# Substitutions in a minibinder against a nuclear transport factor 2 family protein

Target, a nuclear transport factor 2 family protein from Longimonas sp. (possibly one domain of it): MHTLTQFAATLCSMALLLSFALTTPVKGQPIPEGVSAADAATPEAAQVLTAVDALFDAMRNRDGDAARAVLHPDARMTVVRADADTALPDVQTTDGFVDALESGDTPWNEPYFDPEVRIDGDLAHVWMFFQFYEGDTFSHCGSNSIQLLHDSNVWRITFIAYTHRTTDCRRE

Starting design, a 75-residue minibinder: MKRIDDAIEVIEGMPEDLREELERIAEETLEYAEENDLDEDEAAEYMIEQLHELARTDPKFDPMELAHIISILKR

Here is the predicted structure of the unmutated complex.
């Protein structure tokens, strides 16, 4: 083999590596998959996370009927803010959430990570880190605190409190 | 305009750092509607467009909270 041929092959390999680096994903690439009920440590945790997954699927599809299937009719949802001037948090109802969910067509994509599921009989709680995307566009991240009740063989969400930030979102 | 007045009522319940900008958008919408003889549907659509722009450009606003206001304007 000629020395020139070996150098040419080496340069071609380096060019291919540079080509891969130049083709790395840019803003707007596929959303991280996150985890789901399929990743749960126990069957009981999987049942709880199935309700959470169903809500996030309803958000992705902007499907109010699907959201109502897993939200308790008296559910409450709020963003947690550190504004000391506010006497009461701004609190959404199931109807308010469904109205907001149906108000547009852009998918709400909420992958979540590191879920912690706690269950005592008919009560469950889930804590997780999430990211939120409007379609493919990153919006924010935070933590969800999700309360669920088990009634008639169904887990339903009764309360969601979440935080909202644009830093420390596991995207750097 | 009832839907815009209802949206303003929701905005007035929000924290001060969010409320000021949203109140400004509502006031600008009402002024623009009067200046251009817009009906309620046209005025609501103008305000919805401004709220979508906020959701895209200002990281302090939560898209889900803005979508609640938008749902009122679409009633």
């Amino acid at each position: 083999m000629h020395t020139l041929t070996q150098f040419a092959a080496t340069l071609c390999s380096m060019a291919l590596l540079l080509s891969f680096a130049l083709t790395t994903p840019v803003k707007g690439q596929p959303i991280p998959e996150g985890v789901s009920a399929a990743d749960a440590a126990t069957p009981e945790a999987a049942q709880v996370l199935t309700a959470v997954d169903a809500l996030f699927d309803a958000m992705r599809n902007r499907d109010g009927d699907a959201a109502r299937a897993v939200l308790h009719p008296d559910a409450r949802m709020t963003v947690v803010r550190a504004d000391a001037d506010t006497a009461l948090p701004d609190v959404q109802t199931t109807d308010g959430f469904v109205d907001a969910l149906e108000s547009g067509d852009t998918p709400w994509n909420e992958p979540y990570f590191d879920p912690e599921v706690r269950i005592d009989g008919d009560l469950a709680h889930v804590w997780m880190f999430f990211q939120f995307y409007e379609g493919d566009t990153f919006s924010h991240c935070g933590s969800n605190s999700i309360q669920l009740l088990h009634d008639s063989n169904v887990w339903r969400i009764t309360f969601i409190a979440y935080t909202h930030r644009t830093t420390d979102c596991r995207r750097e | 305009m009832k839907r815009i007045d209802d949206a303003i009522e929701v905005i007035e319940g929000m924290p001060e750092d969010l409320r000021e900008e949203l109140e400004r958008i509502a006031e600008e919408t009402l002024e623009y509607a009067e200046e251009n003889d817009l009906d309620e549907d046209e005025a609501a659509e103008y305000m919805i467009e401004q709220l979508h722009e906020l959701a895209r450009t200002d990281p302090k606003f939560d898209p889900m909270e803005l979508a609640h206001i938008i749902s009122i304007l679409k009633r």

The site combined a strand surface bearing target Phe132 and Tyr162, a helix running through Asp99 and Ser103, and loops carrying Arg81, Asp90, Gln92 and Trp108. The starting binder met it mainly with its fourth helix and the preceding loop.

All structures and rankings were predicted by computation, and none was measured in an assay. Each mutant was built on the best design so far, called the reference, and compared with it. Substitutions were carried forward only where stated.

## 1. Lys74 to Arg

Changing Lys74 to Arg, in the binder's fourth helix, ranked lower than the reference. Both side chains were positively charged and both hydrogen-bonded to the backbone of target Ser103. The larger guanidinium group added no new interaction, and the contacts did not explain the drop.

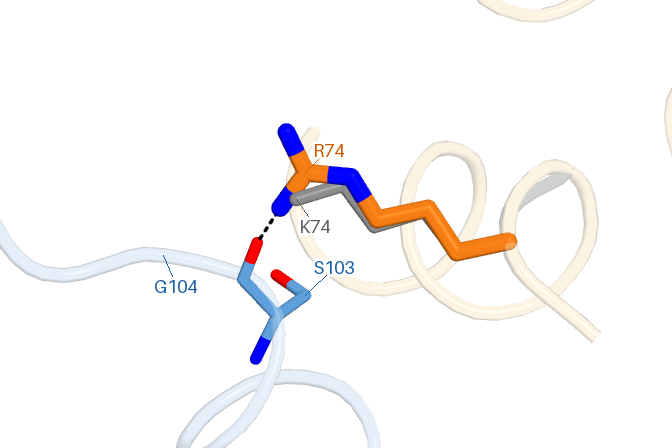
Lys74 to Arg near target Ser103 and Gly104, with the old side chain gray, the new one orange and target residues blue. These views use one predicted model apiece and draw its polar contacts as dashes; the discussion ignores those that don't recur across predictions.

## 2. Ala67 to Phe

The mutant with Ala67 to Phe ranked far lower. Alanine, in the fourth helix, had rested against target Ala100 and Trp108 while its backbone hydrogen-bonded to Ser103. The mutant could not be placed reliably on the target, possibly because that snug space had no room for an aromatic ring.

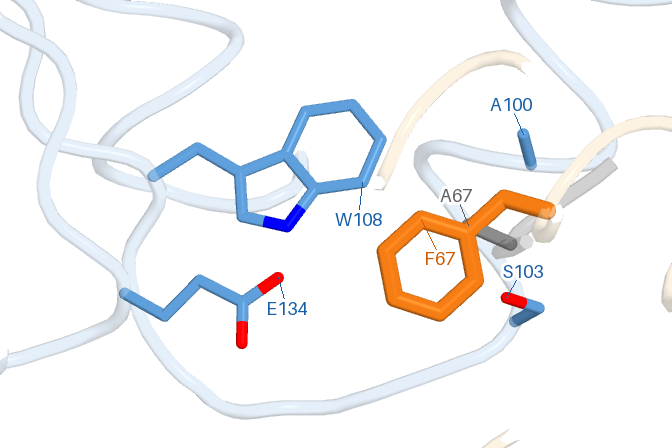
Ala67 to Phe among target Ala100, Ser103, Trp108 and Glu134.

## 3. Met64 to Phe and Lys74 to Arg

Together, Met64 to Phe and Lys74 to Arg ranked far lower. Met64, in the fourth helix, had lain against target Trp108, Phe132 and Tyr162. Phenylalanine kept these partners, reached target Met59 and Phe97, and made a backbone hydrogen bond to Gln92. However, binder His68 lost its hydrogen bond to target Gln92, and Arg74 merely touched target Ser103.

Arg74 alone had cost less, which suggested that the rigid ring added to the penalty, perhaps by displacing polar contacts nearby.

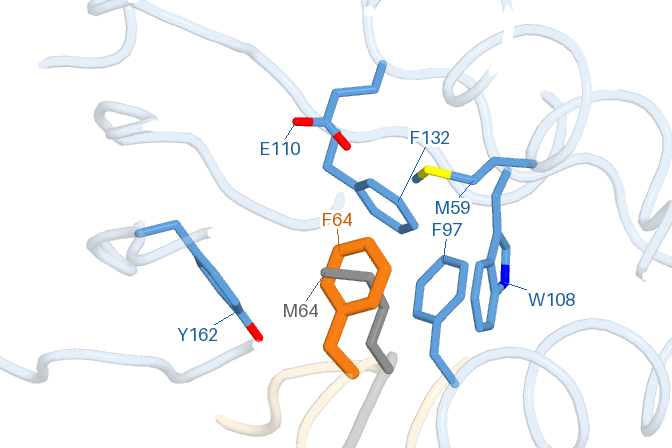
Met64 to Phe among target Met59, Phe97, Trp108, Phe132 and Tyr162.

## 4. Leu18 to Arg

A far lower rank followed Leu18 to Arg, in the second helix. Leucine had leaned on target Arg81, whereas the mutant had no dependable bound position. Repulsion between the two arginines was a plausible cause.

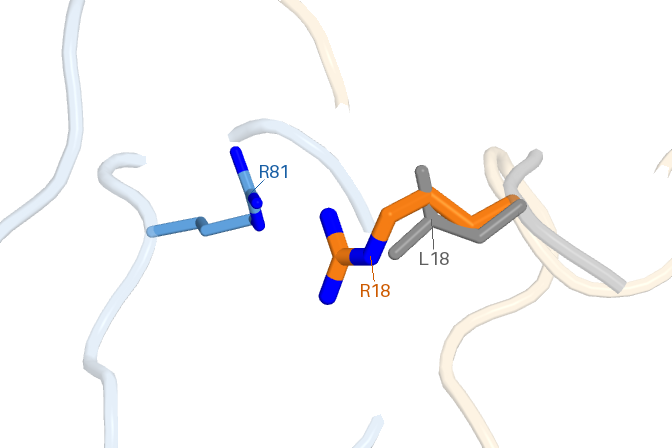
Leu18 to Arg beside target Arg81.

## 5. Met14 to Glu and Pro59 to Ala

Two loop substitutions, Met14 to Glu and Pro59 to Ala, gave a mutant that ranked lower. Methionine had only grazed target Asp90, and glutamate brought a like charge close to it. Proline had sat against target Thr166, while alanine just brushed Thr166 and His164. Either repulsion or looser packing could have been responsible.

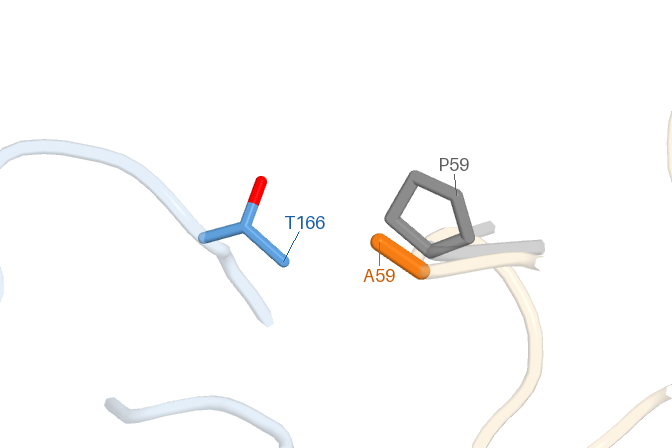
Pro59 to Ala beside target Thr166.

## 6. Glu65 to Asp

Shortening Glu65 to Asp, in the fourth helix, sent the design far lower in rank. Glutamate had formed a salt bridge with target Arg81, although it also lay near the negative charge of Asp90. With aspartate, no trustworthy complex emerged. The shorter side chain may have held its charge less favorably between these opposing target residues.

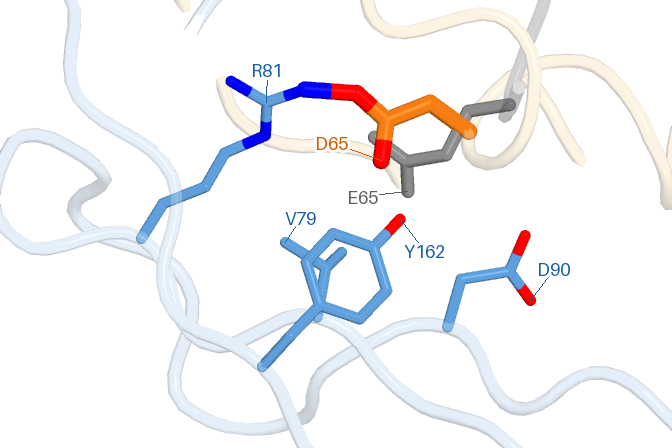
Glu65 to Asp near target Val79, Arg81, Asp90 and Tyr162.

## 7. Met14 to Lys and Glu23 to Leu

The combination of Met14 to Lys and Glu23 to Leu ranked higher. Where methionine had scarcely reached target Asp90, lysine lay against it and formed a salt bridge. Position 23, in the second helix, had no consistent target contact as either residue.

Charge pairing was the likelier explanation, and it agreed with the lower rank of the Glu14 mutant, but an indirect effect of Leu23 could not be excluded. Both substitutions were carried into the new reference.

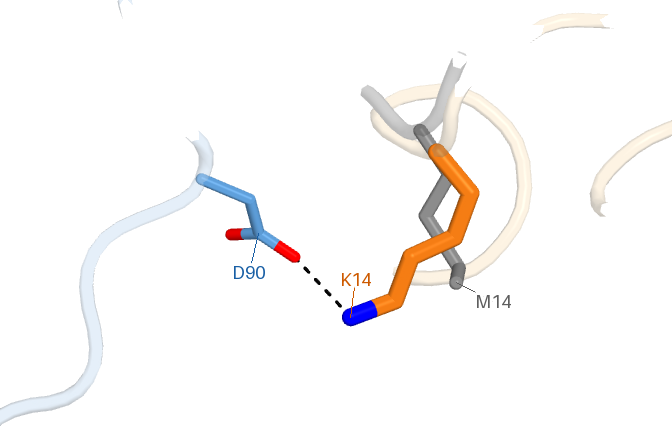
Met14 to Lys beside target Asp90.

## 8. Phe61 to Ile

Phe61 to Ile, in the loop before the fourth helix, ranked far lower. Phenylalanine had made only glancing contact with target His164, yet the mutant could not be positioned with confidence. So small a contact did not account for the result; the ring may instead have supported the binder's own loop.

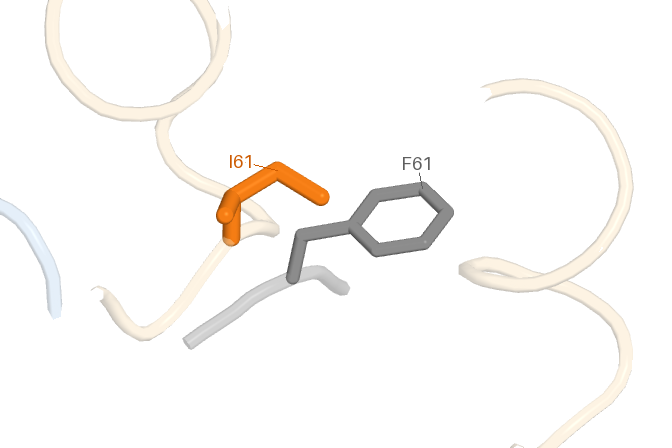
Phe61 to Ile, with no target residue close enough to be drawn.

## 9. Pro59 to Ser and Met64 to Leu

With Pro59 to Ser and Met64 to Leu, the design ranked lower. Serine, like alanine earlier, only skimmed target His164 and Thr166. Leucine kept target Trp108 and Phe132 and gained Phe97, but lost Tyr162. The stiff proline ring and the flexible, unbranched methionine may each have fitted better, although their effects were not separated.

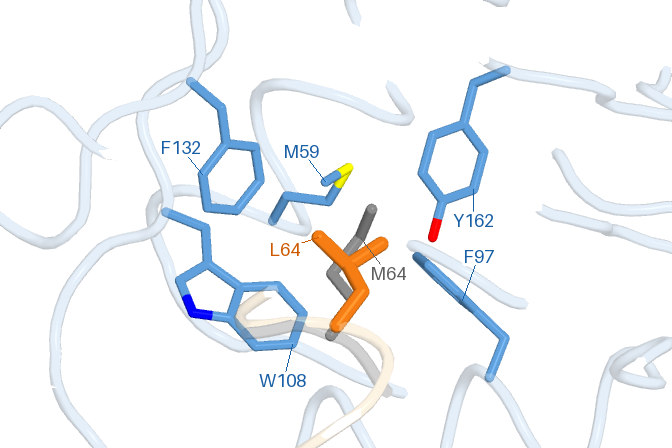
Met64 to Leu among target Met59, Phe97, Trp108, Phe132 and Tyr162.

## 10. Glu65 to Asp and His68 to Trp

Pairing Glu65 to Asp with His68 to Trp, both in the fourth helix, ranked lower. Here aspartate retained the salt bridge to target Arg81, so it could reach that partner, but it remained close to Asp90. Histidine had hydrogen-bonded to target Gln92 and pressed against Gln92 and Gly96; tryptophan offered only a backbone hydrogen bond to Gln92.

The binder shifted, gaining hydrogen bonds from His52 to target Ser103 and from the backbones of Pro59 and Lys60 to target His164 and Arg81, respectively. Meanwhile, binder Leu18 left target Arg81, and binder Pro63 left target Glu134 and Ser139. The lost packing may have outweighed the new bonds.

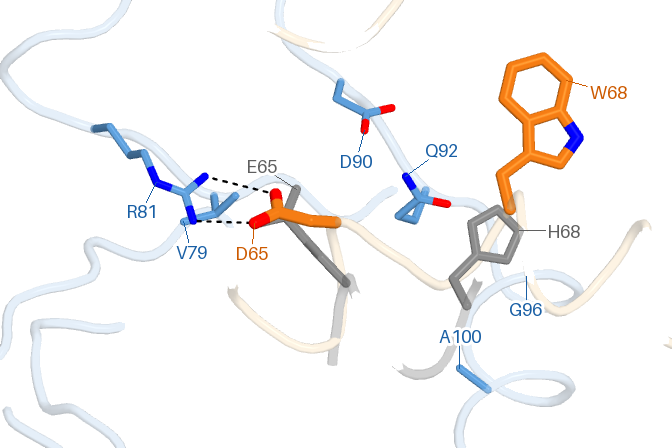
Glu65 to Asp and His68 to Trp near target Arg81, Asp90, Gln92 and Gly96.

## 11. Asp17 to Pro

The rank was essentially unchanged by Asp17 to Pro, in the second helix. Aspartate had sat near the like charge of target Asp83, and proline had no lasting target contact. That repulsion was perhaps weak, or its removal was offset by another cost. The reference kept Asp17.

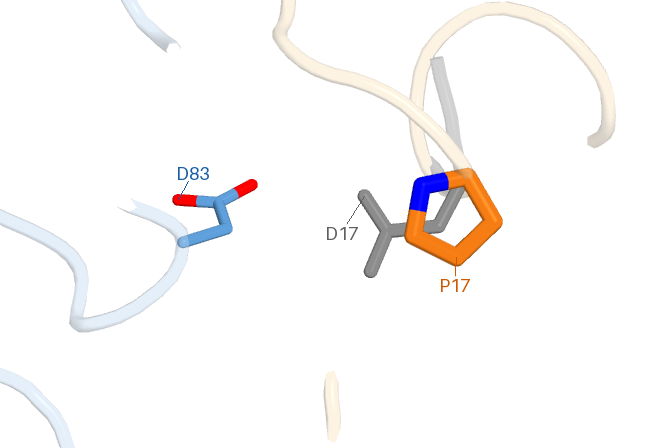
Asp17 to Pro near target Asp83.

## 12. Glu65 to Gln and Lys74 to Phe

The mutant carrying Glu65 to Gln and Lys74 to Phe ranked higher. Glutamine traded the salt bridge with target Arg81 for a hydrogen bond, packed against Val79 and brought no negative charge near Asp90. Phenylalanine gave up the hydrogen bond to the backbone of target Ser103 and lay along Asp99, Glu102 and Ser103. A neutral amide plausibly suited the mixed charges, and a ring could cover the helix surface, but neither was tested alone.

The binder also moved. Its Asp17 formed a salt bridge with target Arg81, its His52 hydrogen-bonded to target Ser103, and its Arg56 met target Glu134. Binder Leu18, Pro63 and Met64 parted from target Arg81, Ser139 and Trp108, respectively. This mutant became the reference.

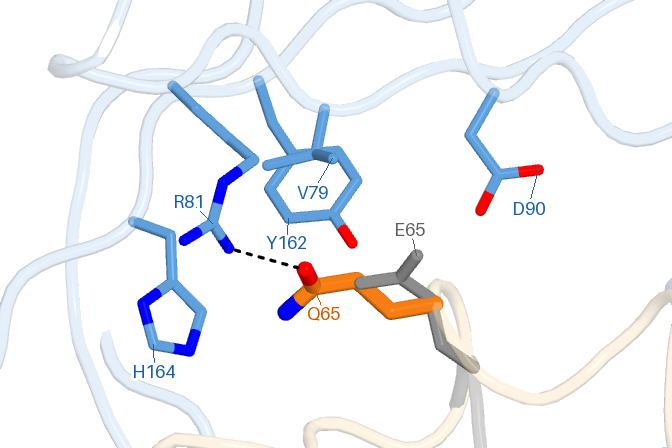
Glu65 to Gln near target Val79, Arg81, Asp90, Tyr162 and His164.

## 13. Lys14 to Ala and Pro63 to Leu

Introducing Lys14 to Ala with Pro63 to Leu left the design ranked far lower. Alanine could not form the salt bridge with target Asp90 and touched Leu88 instead. Pro63, early in the fourth helix, had nestled against target Trp108, Phe132 and Glu134, of which leucine kept only Trp108.

As the binder shifted, its Pro15 moved from target Arg81 to Thr86, and its Pro59 and Asp62 lost target Thr166 and His140, respectively. Both substitutions removed contacts, so either or both could have caused the fall.

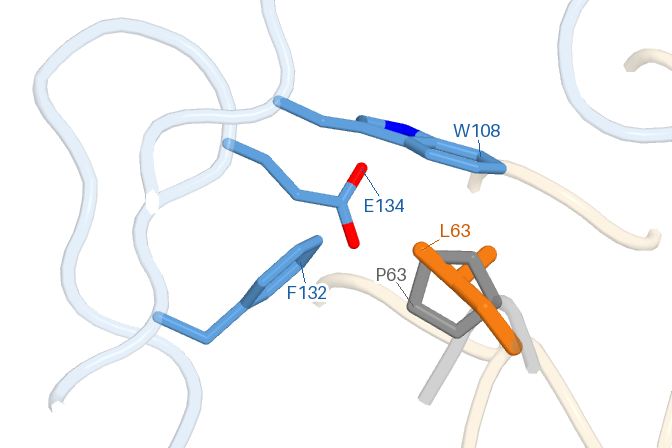
Pro63 to Leu near target Trp108, Phe132 and Glu134.

## 14. His68 to Asn

On its own, His68 to Asn ranked higher. In the reference, this residue had been left with just a backbone hydrogen bond to target Gln92. Asparagine kept that bond, packed against Gln92 and added a hydrogen bond to target Asp90. Elsewhere, binder Arg56 gained contact with target Thr106.

A compact amide able to donate hydrogen bonds appeared to suit this polar loop better than a ring, in keeping with the tryptophan mutant. Asn68 was carried forward.

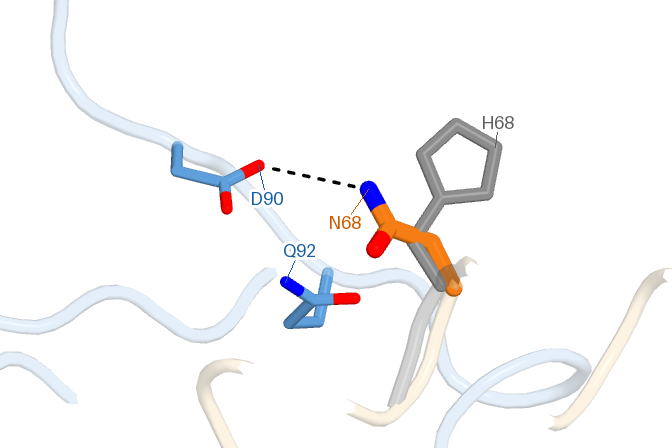
His68 to Asn beside target Asp90 and Gln92.

## 15. His52 to Tyr

Enlarging His52 to Tyr, in the third helix, produced a far lower rank. Histidine had hydrogen-bonded to target Ser103 and rested on Ser103 and Gly104. Tyrosine kept the bond, added others to target Arg62 and the Ala100 backbone, and reached Trp108; binder Leu18 also regained target Arg81.

However, binder Arg56 lost target Thr106, and binder Pro59 lost target Ser139 and Thr166. The longer side chain may have gained its contacts at the expense of its neighbors' fit.

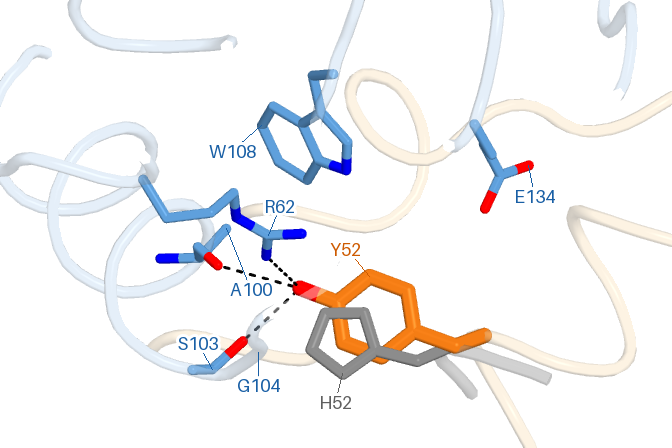
His52 to Tyr among target Arg62, Ala100, Ser103, Gly104 and Trp108.

## 16. Pro15 to Phe and Gln65 to Pro

Pro15 to Phe, combined with Gln65 to Pro, ranked far lower. Pro15, in a loop, had abutted target Arg81, and Gln65 had engaged target Arg81 and Val79. No reliable binding arrangement was predicted for the mutant. Proline could not reproduce the amide's hydrogen bond and may have distorted the helix, while phenylalanine may have crowded target Arg81.

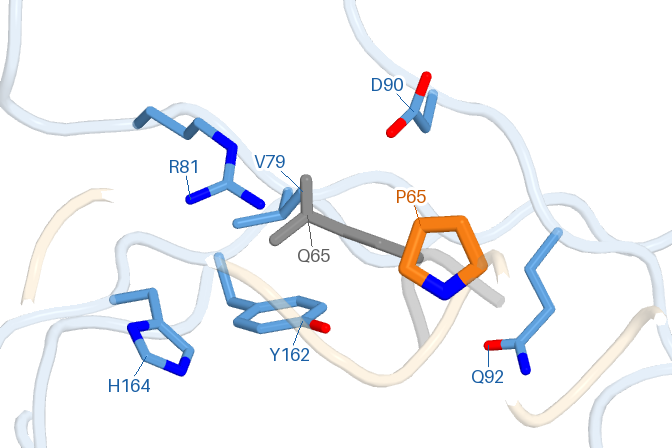
Gln65 to Pro near target Val79, Arg81, Asp90 and Gln92.

## 17. His52 to Leu and Gln65 to Phe

The mutant with His52 to Leu and Gln65 to Phe ranked far lower. These nonpolar side chains gave up the hydrogen bonds to target Ser103 and Arg81. Leucine only brushed target Ser103, Gly104 and Glu134, and phenylalanine sat loosely by target Val79, Asp90, Gln92 and Tyr162. Binder Arg56 and Pro59 also lost target Thr106 and Ser139, respectively. Polar contacts seemed to have been sacrificed without close packing in return.

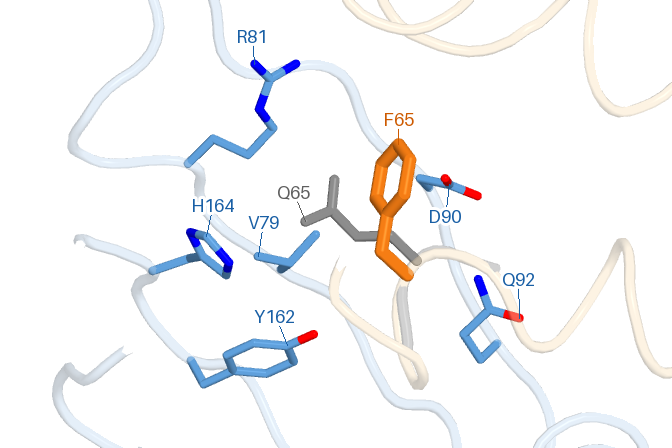
Gln65 to Phe near target Val79, Arg81, Asp90, Gln92 and Tyr162.

## Final design and target preferences

The best design overall was mutant 14: MKRIDDAIEVIEGKPEDLREELLRIAEETLEYAEENDLDEDEAAEYMIEQLHELARTDPKFDPMQLANIISILFR

It carried Met14 to Lys, Glu23 to Leu, Glu65 to Gln, His68 to Asn and Lys74 to Phe. It ranked far higher than the starting design, and its interface was predicted with confidence.

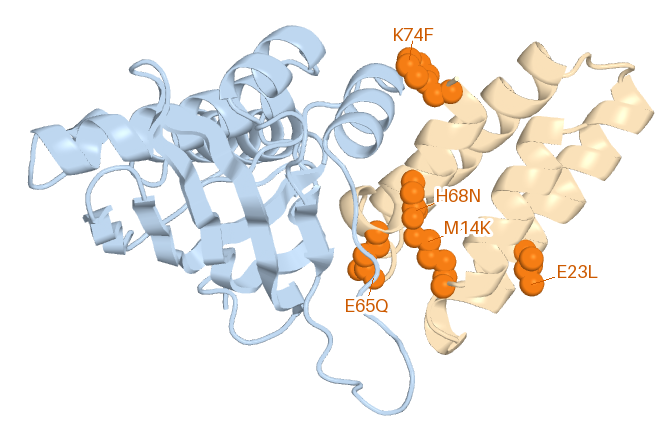
The final complex, with the target pale blue, the binder pale orange and side chains that differ from the start as orange spheres.

At the center of the interface, the predictions favored compact or flexible nonpolar residues: binder Pro63 against target Trp108 and Phe132, and binder Met64 against target Met77, Phe97 and Tyr162. Binder Pro59 lay against target Ser139 and Thr166, and the unvaried Asp62 hydrogen-bonded to target Tyr162.

Around target Arg81, Asp90 and Gln92, they favored a positive charge at binder position 14 and neutral amides at 65 and 68. Along the target helix, they favored a modestly sized hydrogen-bonding residue at binder position 52 and an aromatic ring at 74, while the unvaried Ser71 and Arg75 bonded to target Asp99. Among the adopted substitutions, only Asn68 was tested alone.

The predictions argued against larger rings at binder positions 52, 64, 67 and 68, arginine at 18 or 74, and acidic residues facing target Asp90. They also disfavored replacing Pro59, Pro63 or the barely contacting Phe61, and placing proline or phenylalanine at 65, although several of these warnings rested on paired substitutions.